The target was a STAS domain-containing protein from Methanocalculus: MLEIETGMEEDIGIIRPSGRLDAASFTLLDAAFERLIGEGLRIIILDAGELLYTSSSGLRVLLSAQKRLKQTGGELRIAALRPEIDAVFTMTGLTSVFTIRESVSEALSG

The starting binder was an antibody Fv: VH: QVQLQQSGAELSKPGASVKMSCKASGYFTDIQEMHWIKQRPGQGLEWIGYIDMETGGTEYNQNFKDKATLTADKSSSTAYMELSSLTSEDSAVYYCARGKIPLRYWGQGTTLTVSS VL: DIQLTQSPSSLAVSAGDNVTMSCKSSQSLLYEPDDVYLLAWYQQKPGQSPKLLIYWADIRQSGVPDRFTGSGSGTDFTLTISRVQVEDLAIYYCHQNYDGYTFGGGTKLEIK

Predicted complex (target, then binder):
């Protein structure tokens, strides 16, 4: 199961998924990105501190969100990956694809 | 960071009603469930119920369904709990807690004293 | 209703000891679609609100020291605290949300 929290710091959107991002839950995260992008936010931080698992469906949502944000001149930043999820990004070659930060505080800074 | 700020301590008489509040602040403003928990002096935690902050839907512990009423104001990110027909058994600290699975964020508590 | 029975009700140990406390559920807490147990552990220090330590039986909340370990399955769950520190003085509650929302009676940990 997956819980999604969303919010904003100044003009930066923040999305915090908690739990498992898989084929049964990925649409929740996709809807959160669609809503914040539709509200005009151009910089969005994914706070991954409680992201415990991701499938290929979850990774595709992140790639799609980044593409949509780039089309508006914005960006996606990923923060606070747990070691086991960071390893998934490394193994799939996605570490160089995304802007990755150790904390939300660092991601807010750029 | 999410912070849950609860309203101040309450002193009430038997038979009265009281309404307390819990306001969420910080950068996660889209609130899911807000839960309420009772703790009598020197005793454990007892779940009262929750309100879905988006829809206003509620679920109650059967022991509280005639005692507590949960409401919310989504625009101010504030949840409310009203306790009716107060007795000395209602004297407790009342916590709000936010989350679904699990309850990740807890307010500081509101102390209610019902005295005759 | 699902009952959670915690044991012991209290214990006293010396700083540096390892401690184990139990939470037993009247029913299995297994959520089969995700293969997780819907049990959490909370710490309540004197005069403070509860704080989440462990969720889904064995997942540590971010920022919780790794000396706190949750384990167990089915109906039997354990919180272990290695090398107990004075600051760990608290009451520890288990909580389930598999069916309804139930807290255990608590285990009070004292440091001699």
């Amino acid at each position: 199961m997956l819980e999604i929290e969303t919010g904003m710091e100044e003009d930066i959107g923040i999305i915090r998924p908690s739990g498992r991002l898989d084929a049964a839950s990925f649409t929740l995260l996709d809807a959160a990105f669609e809503r914040l992008i539709g509200e005009g936010l151009r910089i969005i931080i994914l706070d991954a501190g409680e992201l415990l698992y991701t499938s290929s469906s979850g990774l595709r949502v992140l790639l799609s969100a980044q593409k949509r944000l780039k089309q508006t001149g914005g960006e996606l930043r990923i923060a606070a990956l747990r070691p086991e999820i960071d390893a998934v990004f490394t193994m799939t070659g996605l570490t160089s694809v995304f802007t990755i930060r150790e904390s939300v505080s660092e991601a807010l800074s750029g | 960071q999410v912070q849950l700020q609860q309203s101040g301590a309450e002193l009430s008489k038997p038979g009265a009603s009281v309404k307390m509040s819990c306001k969420a602040s910080g950068y996660f403003t889209d609130i899911q469930e807000m839960h309420w928990i009772k703790q009598r002096p020197g005793q454990g935690l007892e779940w009262i119920g929750y309100i879905d902050m988006e829809t206003g839907g509620t679920e109650y512990n059967q022991n509280f369904k005639d005692k507590a009423t949960l409401t919310a104001d989504k625009s101010s990110s504030t949840a409310y709990m009203e306790l009716s027909s107060l007795t000395s058994e209602d004297s407790a600290v009342y916590y709000c807690a936010r989350g679904k699975i699990p309850l990740r964020y807890w307010g500081q508590g509101t102390t209610l004293t019902v005295s005759s | 209703d699902i009952q959670l029975t915690q044991s012991p009700s209290s214990l006293a140990v010396s700083a540096g000891d390892n401690v184990t406390m139990s939470c037993k559920s009247s029913q299995s807490l297994l959520y089969e679609p995700d293969d997780v147990y819907l049990l959490a552990w909370y710490q309540q220090k004197p005069g403070q609100s509860p704080k989440l330590l462990i969720y889904w039986a064995d997942i540590r909340q971010s920022g919780v020291p790794d000396r706190f370990t949750g384990s167990g399955s089915g109906t039997d769950f354990t919180l272990t605290i290695s090398r107990v520190q004075v600051e760990d003085l608290a009451i520890y509650y288990c909580h389930q949300n598999y069916d309804g929302y139930t807290f255990g009676g608590g285990t009070k940990l004292e440091i001699k």

Residues were numbered sequentially along each chain. All structures and all changes in binding came from computation, and none was measured.

The modelled site ran along the target's N-terminal strand and over neighbouring loops. Heavy-chain CDR-H1 paired its backbone with target Thr6 and Met8, while CDR-H3 met a charged patch comprising target Glu3, Glu5, Arg16 and Glu50. Light-chain residues covered target Met1 and Leu52 and hydrogen-bonded to target Glu50 and Arg82. Each mutant was made from and compared with the current lead, initially the starting design.

The heavy-chain swaps Y27E, R98Q and Y105H together gave much lower predicted affinity. In the lead, Tyr27 lay against target Ile14 and paired its backbone with target Met8. In CDR-H3, Arg98 formed a salt bridge with target Glu5, and Tyr105 hydrogen-bonded to target Glu5 and Arg16. Adding an acid and removing a base may have suited this acidic strand poorly, but the mutant could not be placed reliably, so its contacts were unknown.

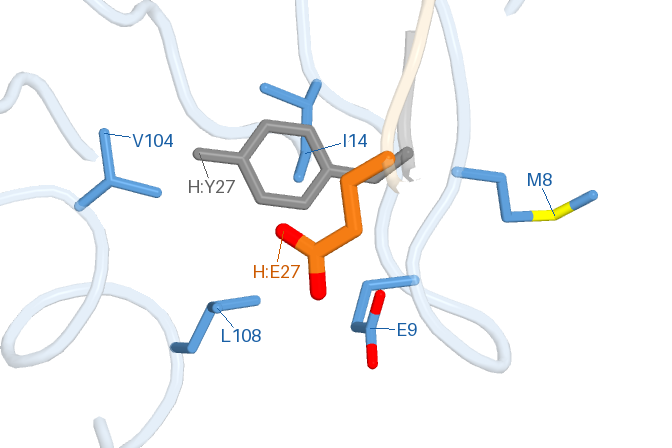
Heavy-chain Y27E is overlaid on the lead's pose, with the old side chain in gray, the new one in orange, and target residues including Met8, Glu9 and Ile14 in blue. Each close-up shows one of several predicted models, with close polar atoms joined by dashes; the text goes by what most predictions agree on, which may be fewer bonds.

Predicted binding was far weaker with light-chain D34G and S62L. Asp34 in CDR-L1 had rested on target Met1 and hydrogen-bonded to its backbone, while the backbone of Ser62 in CDR-L2 had bonded to target Glu50. Glycine offers no side chain for such contacts, and leucine adds nonpolar bulk beside an acid. Without a dependable model of the complex, either explanation remained tentative.

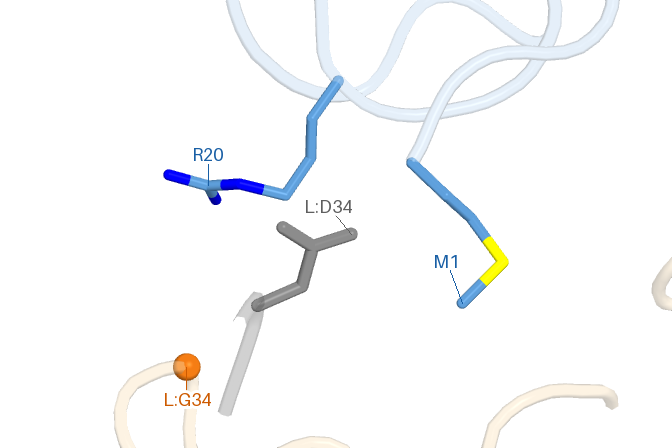
Light-chain D34G is superimposed on the lead's pose beside target Met1 and Arg20.

Combining heavy-chain Y27F with light-chain I59R was predicted to be damaging. The original residues made nonpolar contacts, Tyr27 with target Ile14 and Ile59, in CDR-L2, with target Leu52. Phenylalanine keeps the aromatic ring, whereas arginine brings a charge to a hydrophobic contact. I59R was therefore the more plausible cause, although the swaps were not separated and the mutant's placement was uncertain.

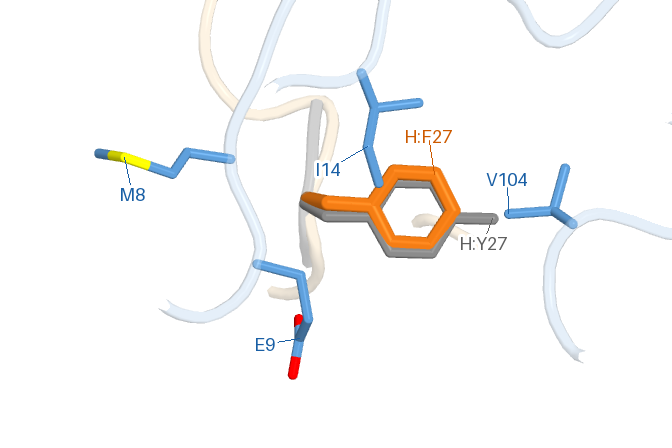
Heavy-chain Y27F is shown with target Met8, Glu9, Ile14 and Val104.

A mutant carrying heavy-chain K100E and I101F with light-chain V36I had sharply lower predicted affinity. Lys100 and Ile101 in CDR-H3 had both hydrogen-bonded through their backbones to target Glu3. Ile101 also leaned on target Met1, which Val36 only grazed. Reversing a charge beside Glu3 could have caused repulsion, and a rigid ring might have fitted poorly against Met1, but no trustworthy structure was available to check either idea.

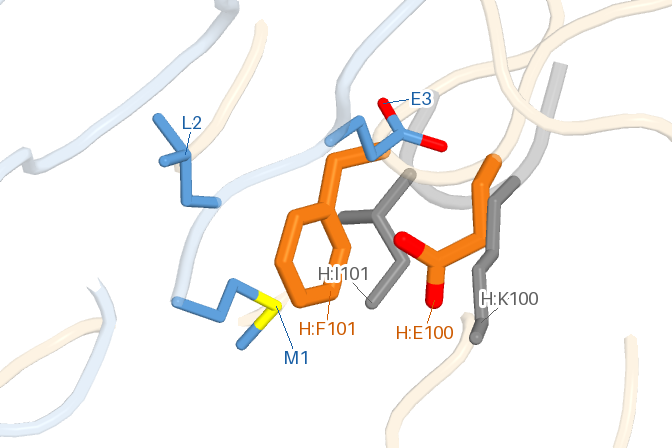
Heavy-chain I101F and K100E are laid onto the lead's pose near target Met1, Leu2 and Glu3.

Light-chain D34E and S62G were predicted to be highly damaging as a pair. Glutamate preserves the charge of Asp34, but its extra length may have disturbed the hydrogen bond to the backbone of target Met1. Glycine could in principle keep the backbone bond from Ser62 to target Glu50, though it loses the hydroxyl and can loosen a loop. The new contacts could not be established.

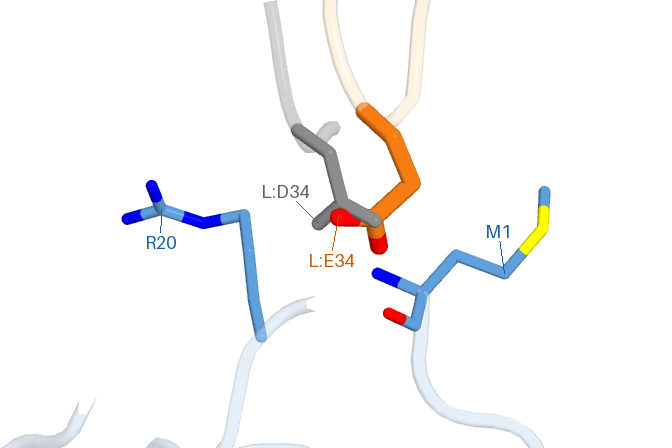
Light-chain D34E appears next to target Met1 and Arg20.

With heavy-chain R98I and I101H, predicted binding was much weaker. The first swap removed the positive partner of target Glu5, and the second put a polar ring where isoleucine had lain against target Met1. Each plausibly mismatched the local chemistry, though the model did not settle on a bound arrangement.

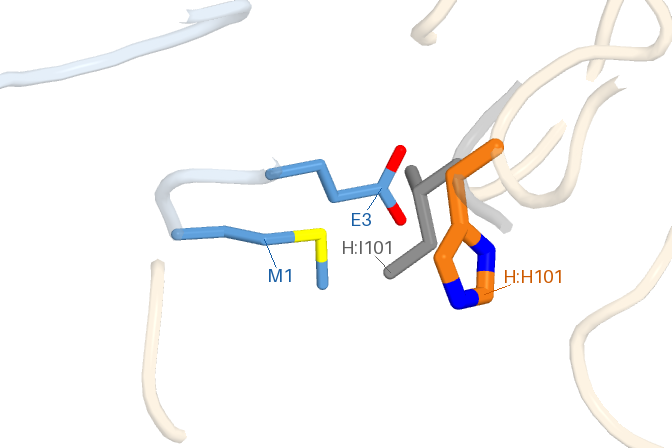
Heavy-chain I101H is drawn with target Met1 and Glu3.

Heavy-chain Y105F plus light-chain Y55T lowered predicted affinity substantially. Phenylalanine lacks the hydroxyl with which Tyr105 had bonded to target Glu5 and Arg16. Tyr55, a framework residue, had covered target Glu50 and Leu52 and hydrogen-bonded to the former, a reach that threonine probably could not match. The mutant's position was unresolved, and the loss could not be assigned to either swap.

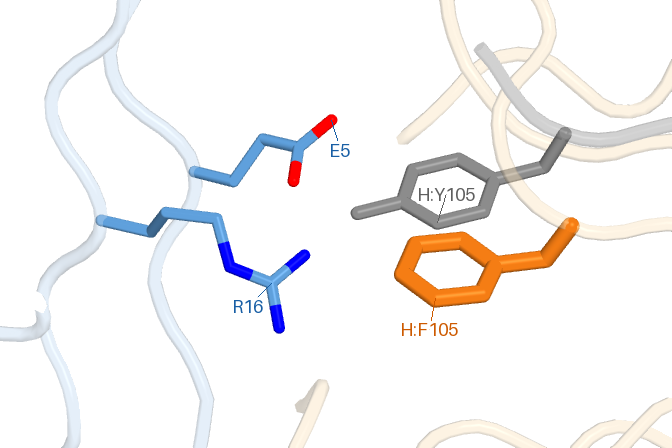
Heavy-chain Y105F is seen alongside target Glu5 and Arg16.

The heavy-chain swaps D30Y and Q32F were predicted to be severely damaging. In CDR-H1, Asp30 had engaged target Thr6 through both backbone and side chain and formed a salt bridge with Arg35 on a target helix. Gln32 had hydrogen-bonded to the backbone of target Ile4. Bulky, uncharged rings were presumably poor substitutes in this polar network, although no reliable complex emerged.

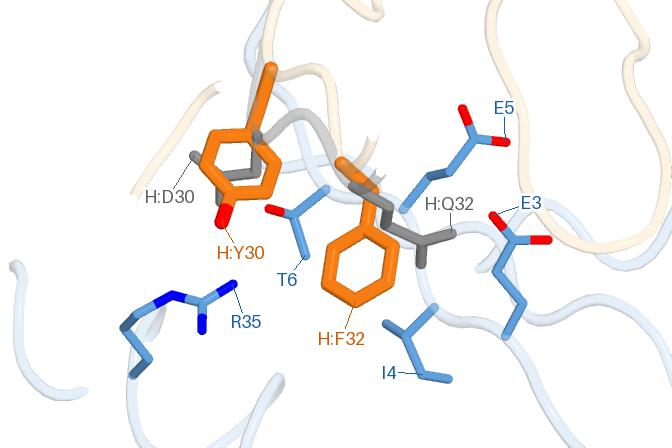
Heavy-chain D30Y and Q32F are shown with target Glu3 through Thr6 and Arg35.

Predicted affinity was far lower for light-chain L38W with S62Y. Leu38 in CDR-L1 had made only marginal contact with target Met1, and Ser62 had sat close enough to target Glu50 for a backbone hydrogen bond. Large aromatic side chains may have crowded either position, but their actual contacts were undetermined.

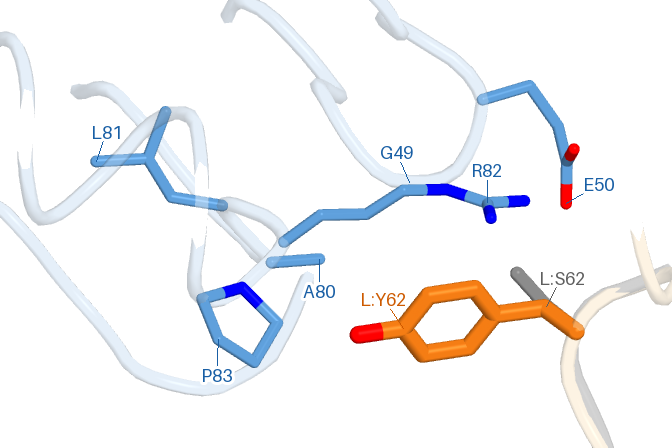
Light-chain S62Y is overlaid on the lead's pose among target Gly49, Glu50 and Ala80 through Pro83.

Heavy-chain R98Q, together with light-chain L38S and S62R, greatly weakened predicted binding. Glutamine could not reproduce the salt bridge from Arg98 to target Glu5, and serine offered less nonpolar surface near target Met1. Arginine at light-chain position 62 might have complemented target Glu50, but target Arg82 also lay nearby and could have repelled it. The modelled complex was too uncertain to distinguish these effects.

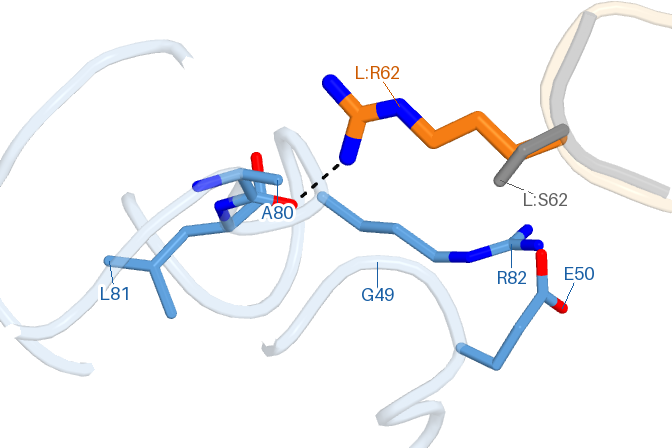
Light-chain S62R is pictured with target Gly49, Glu50, Ala80, Leu81 and Arg82.

The light-chain pair Q61F and S62D also gave much lower predicted affinity. Gln61 in CDR-L2 had only brushed target Arg16 and Glu50, while the Ser62 backbone had bonded to that glutamate. An aspartate so near Glu50 may have been repelled, and phenylalanine was an unlikely match for charged surroundings. No credible bound structure was obtained.

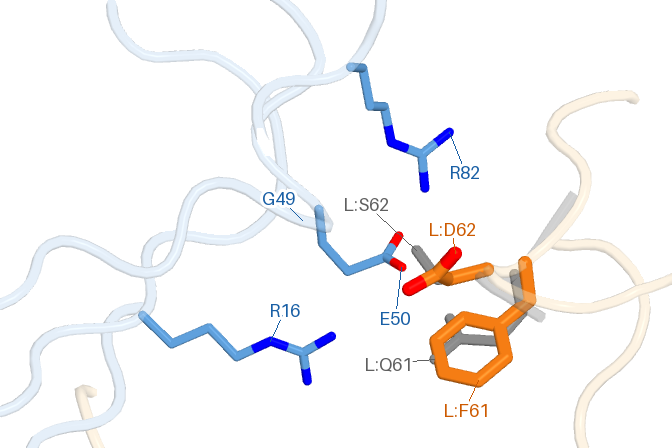
Light-chain S62D and Q61F are superimposed on the lead's pose near target Arg16, Gly49, Glu50 and Arg82.

For heavy-chain D30Q with light-chain Y31I, predicted binding was far weaker, and the starting design remained the current lead. Glutamine can form hydrogen bonds but lacks the charge that had paired Asp30 with target Arg35. Isoleucine removed the CDR-L1 ring that had rested against target Met1. Either loss could have mattered, and the mutant could not be positioned with confidence.

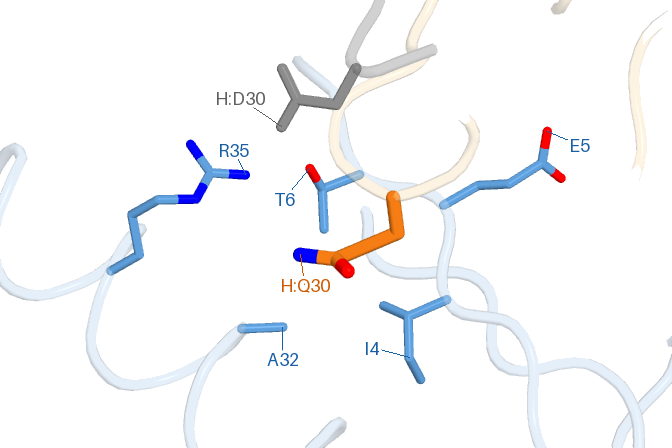
Heavy-chain D30Q is laid onto the lead's pose with target residues including Ile4, Thr6 and Arg35.

Heavy-chain D30E and P102K were predicted to be advantageous, and this mutant became the current lead. Glu30 kept the salt bridge with target Arg35 and a hydrogen bond to target Thr6, but gave up the backbone pairing and packing that Asp30 had made with that threonine. In CDR-H3, Pro102 had scarcely reached target Glu3, whereas Lys102 hydrogen-bonded to target Ser18 and formed a salt bridge with target Glu50.

Nearby, heavy-chain Arg104 lost its own salt bridge to Glu50, and heavy-chain Ile101 gained packing against target Leu2 and Glu3. The long, positive lysine offered a reasonable explanation for the gain, with the acid at position 30 preserving an existing anchor, but neither swap was tested alone.

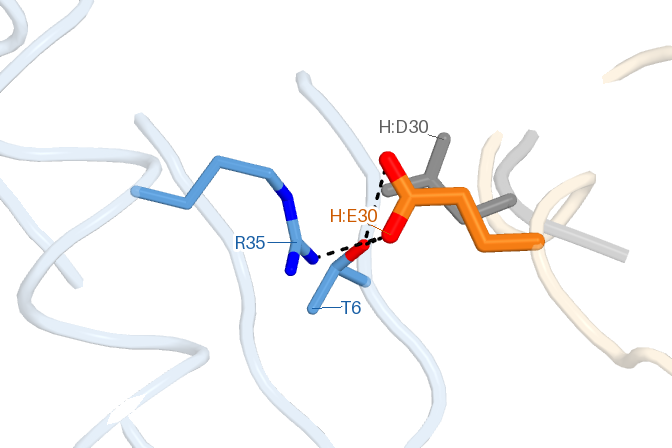
Heavy-chain D30E is shown beside target Thr6 and Arg35.

Adding heavy-chain Y105I and light-chain D58S and Y101H gave higher predicted affinity, and all three swaps were carried into the current lead. Tyr105 had lain against target Glu5 and hydrogen-bonded to it and to target Arg16, while Ile105 made only slight contact with Glu5. Heavy-chain Arg104 now formed a salt bridge with that glutamate, suggesting that removal of the ring gave a charged partner access to it.

Light-chain positions 58 in CDR-L2 and 101 in CDR-L3 had no persistent target contact before or after, and light-chain Gln61 lost a hydrogen bond to target Glu50. Indirect effects of the light-chain swaps remained possible, so the improvement belonged to the combination.

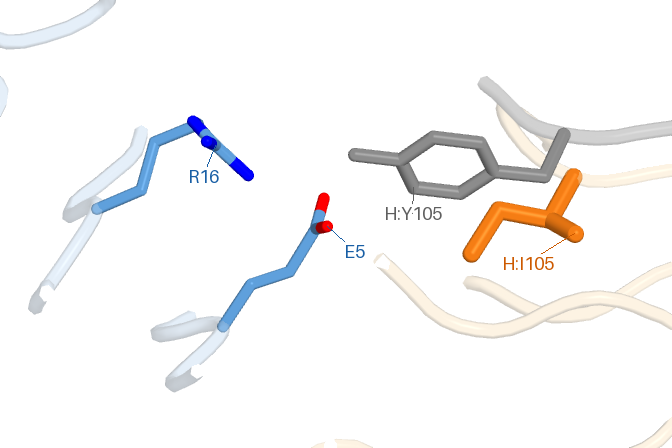
Heavy-chain Y105I is drawn with target Glu5 and Arg16.

Heavy-chain I101H and K102N with light-chain Q61N made predicted binding much weaker than that of the current lead. His101 kept contact with target Met1 and Glu3 and added a hydrogen bond to the latter, but no longer reached target Leu2. Asn102 made no lasting contact, forfeiting the bonds from Lys102 to target Ser18 and Glu50. Asn61, like the glutamine before it, stayed at the fringe of the interface.

Heavy-chain Arg104 switched from target Glu5 back to Glu50, heavy-chain Lys100 lost its backbone bond to target Glu3, and light-chain Asp34 lost packing against target Arg20. Heavy-chain Tyr27 gained contacts with target Met8 and Val104, evidently without compensating. The pattern was consistent with a need for length and positive charge at heavy-chain position 102, although the other swaps may have contributed.

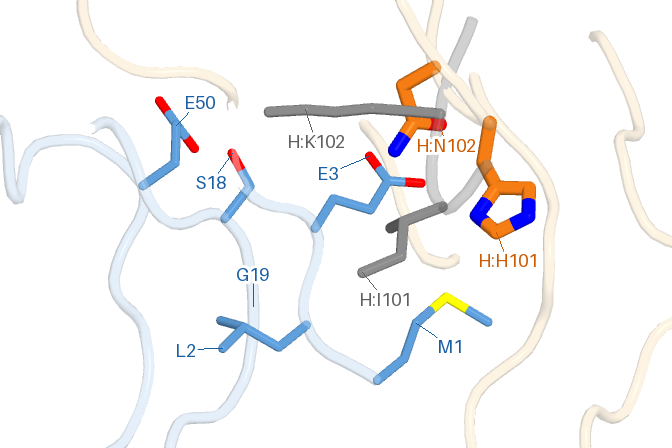
Heavy-chain I101H and K102N appear with target Met1, Leu2, Glu3, Ser18, Gly19 and Glu50.

The heavy-chain swaps K102Q and R104H were predicted to be strongly damaging and were not kept. In the lead, Lys102 engaged target Ser18 and Glu50, while Arg104 paired with target Glu5 despite lying near the like-charged target Arg16. Glutamine is neutral and histidine usually so, which probably cost both salt bridges. This remained an inference because the mutant had no well-defined placement.

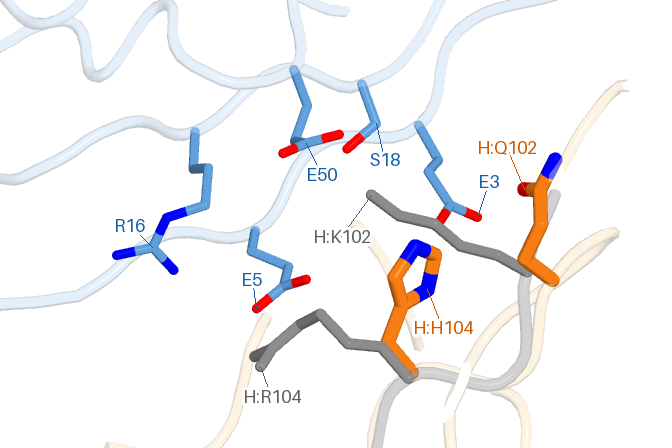
Heavy-chain K102Q and R104H are overlaid on the lead's pose with target Glu3, Glu5, Arg16, Ser18 and Glu50.

The best design overall carried heavy-chain D30E, P102K and Y105I with light-chain D58S and Y101H. Its predicted binding was far stronger than that of the starting design, and its interface was modelled with moderate confidence.

Its sequence was: VH: QVQLQQSGAELSKPGASVKMSCKASGYFTEIQEMHWIKQRPGQGLEWIGYIDMETGGTEYNQNFKDKATLTADKSSSTAYMELSSLTSEDSAVYYCARGKIKLRIWGQGTTLTVSS VL: DIQLTQSPSSLAVSAGDNVTMSCKSSQSLLYEPDDVYLLAWYQQKPGQSPKLLIYWASIRQSGVPDRFTGSGSGTDFTLTISRVQVEDLAIYYCHQNYDGHTFGGGTKLEIK

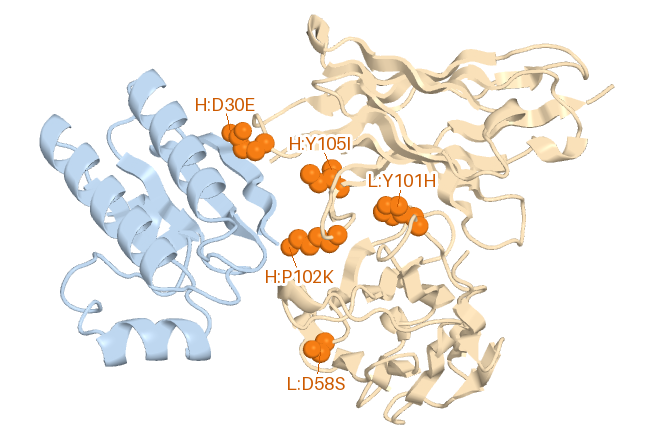
The whole final complex is shown with the target in pale blue, the binder in pale orange, and side chains that differ from the start as orange spheres.

Taken together, the predictions favored a binder that matched the target's charges, though every swap was assessed in combination with others. They favored long, positive side chains in heavy-chain CDR-H3, with Lys102 reaching target Ser18 and Glu50 and Arg104 reaching target Glu5. Heavy-chain position 105 did not require a hydrogen-bonding tyrosine and accommodated isoleucine. An acid was preferred at heavy-chain position 30, opposite target Arg35, and in the final model this glutamate also paired its backbone with target Ile4. Heavy-chain Tyr27, Phe28, Lys100 and Ile101 lined the same target strand, supplying packing and backbone hydrogen bonds.

On the light-chain side, the predictions favored retaining aromatic and aliphatic cover over target Met1 and Leu52, provided by Tyr31, Leu38, Tyr55, Trp56 and Ile59. They also favored short polar residues, with Asp34 at the backbone of target Met1 and Ser62 beside target Gly49 and Glu50. Predicted affinity was lower in every mutant that removed a positive charge from heavy-chain CDR-H3, neutralized heavy-chain position 30, put a ring in place of heavy-chain Ile101, or replaced light-chain Asp34 or Ser62, making these the changes to avoid.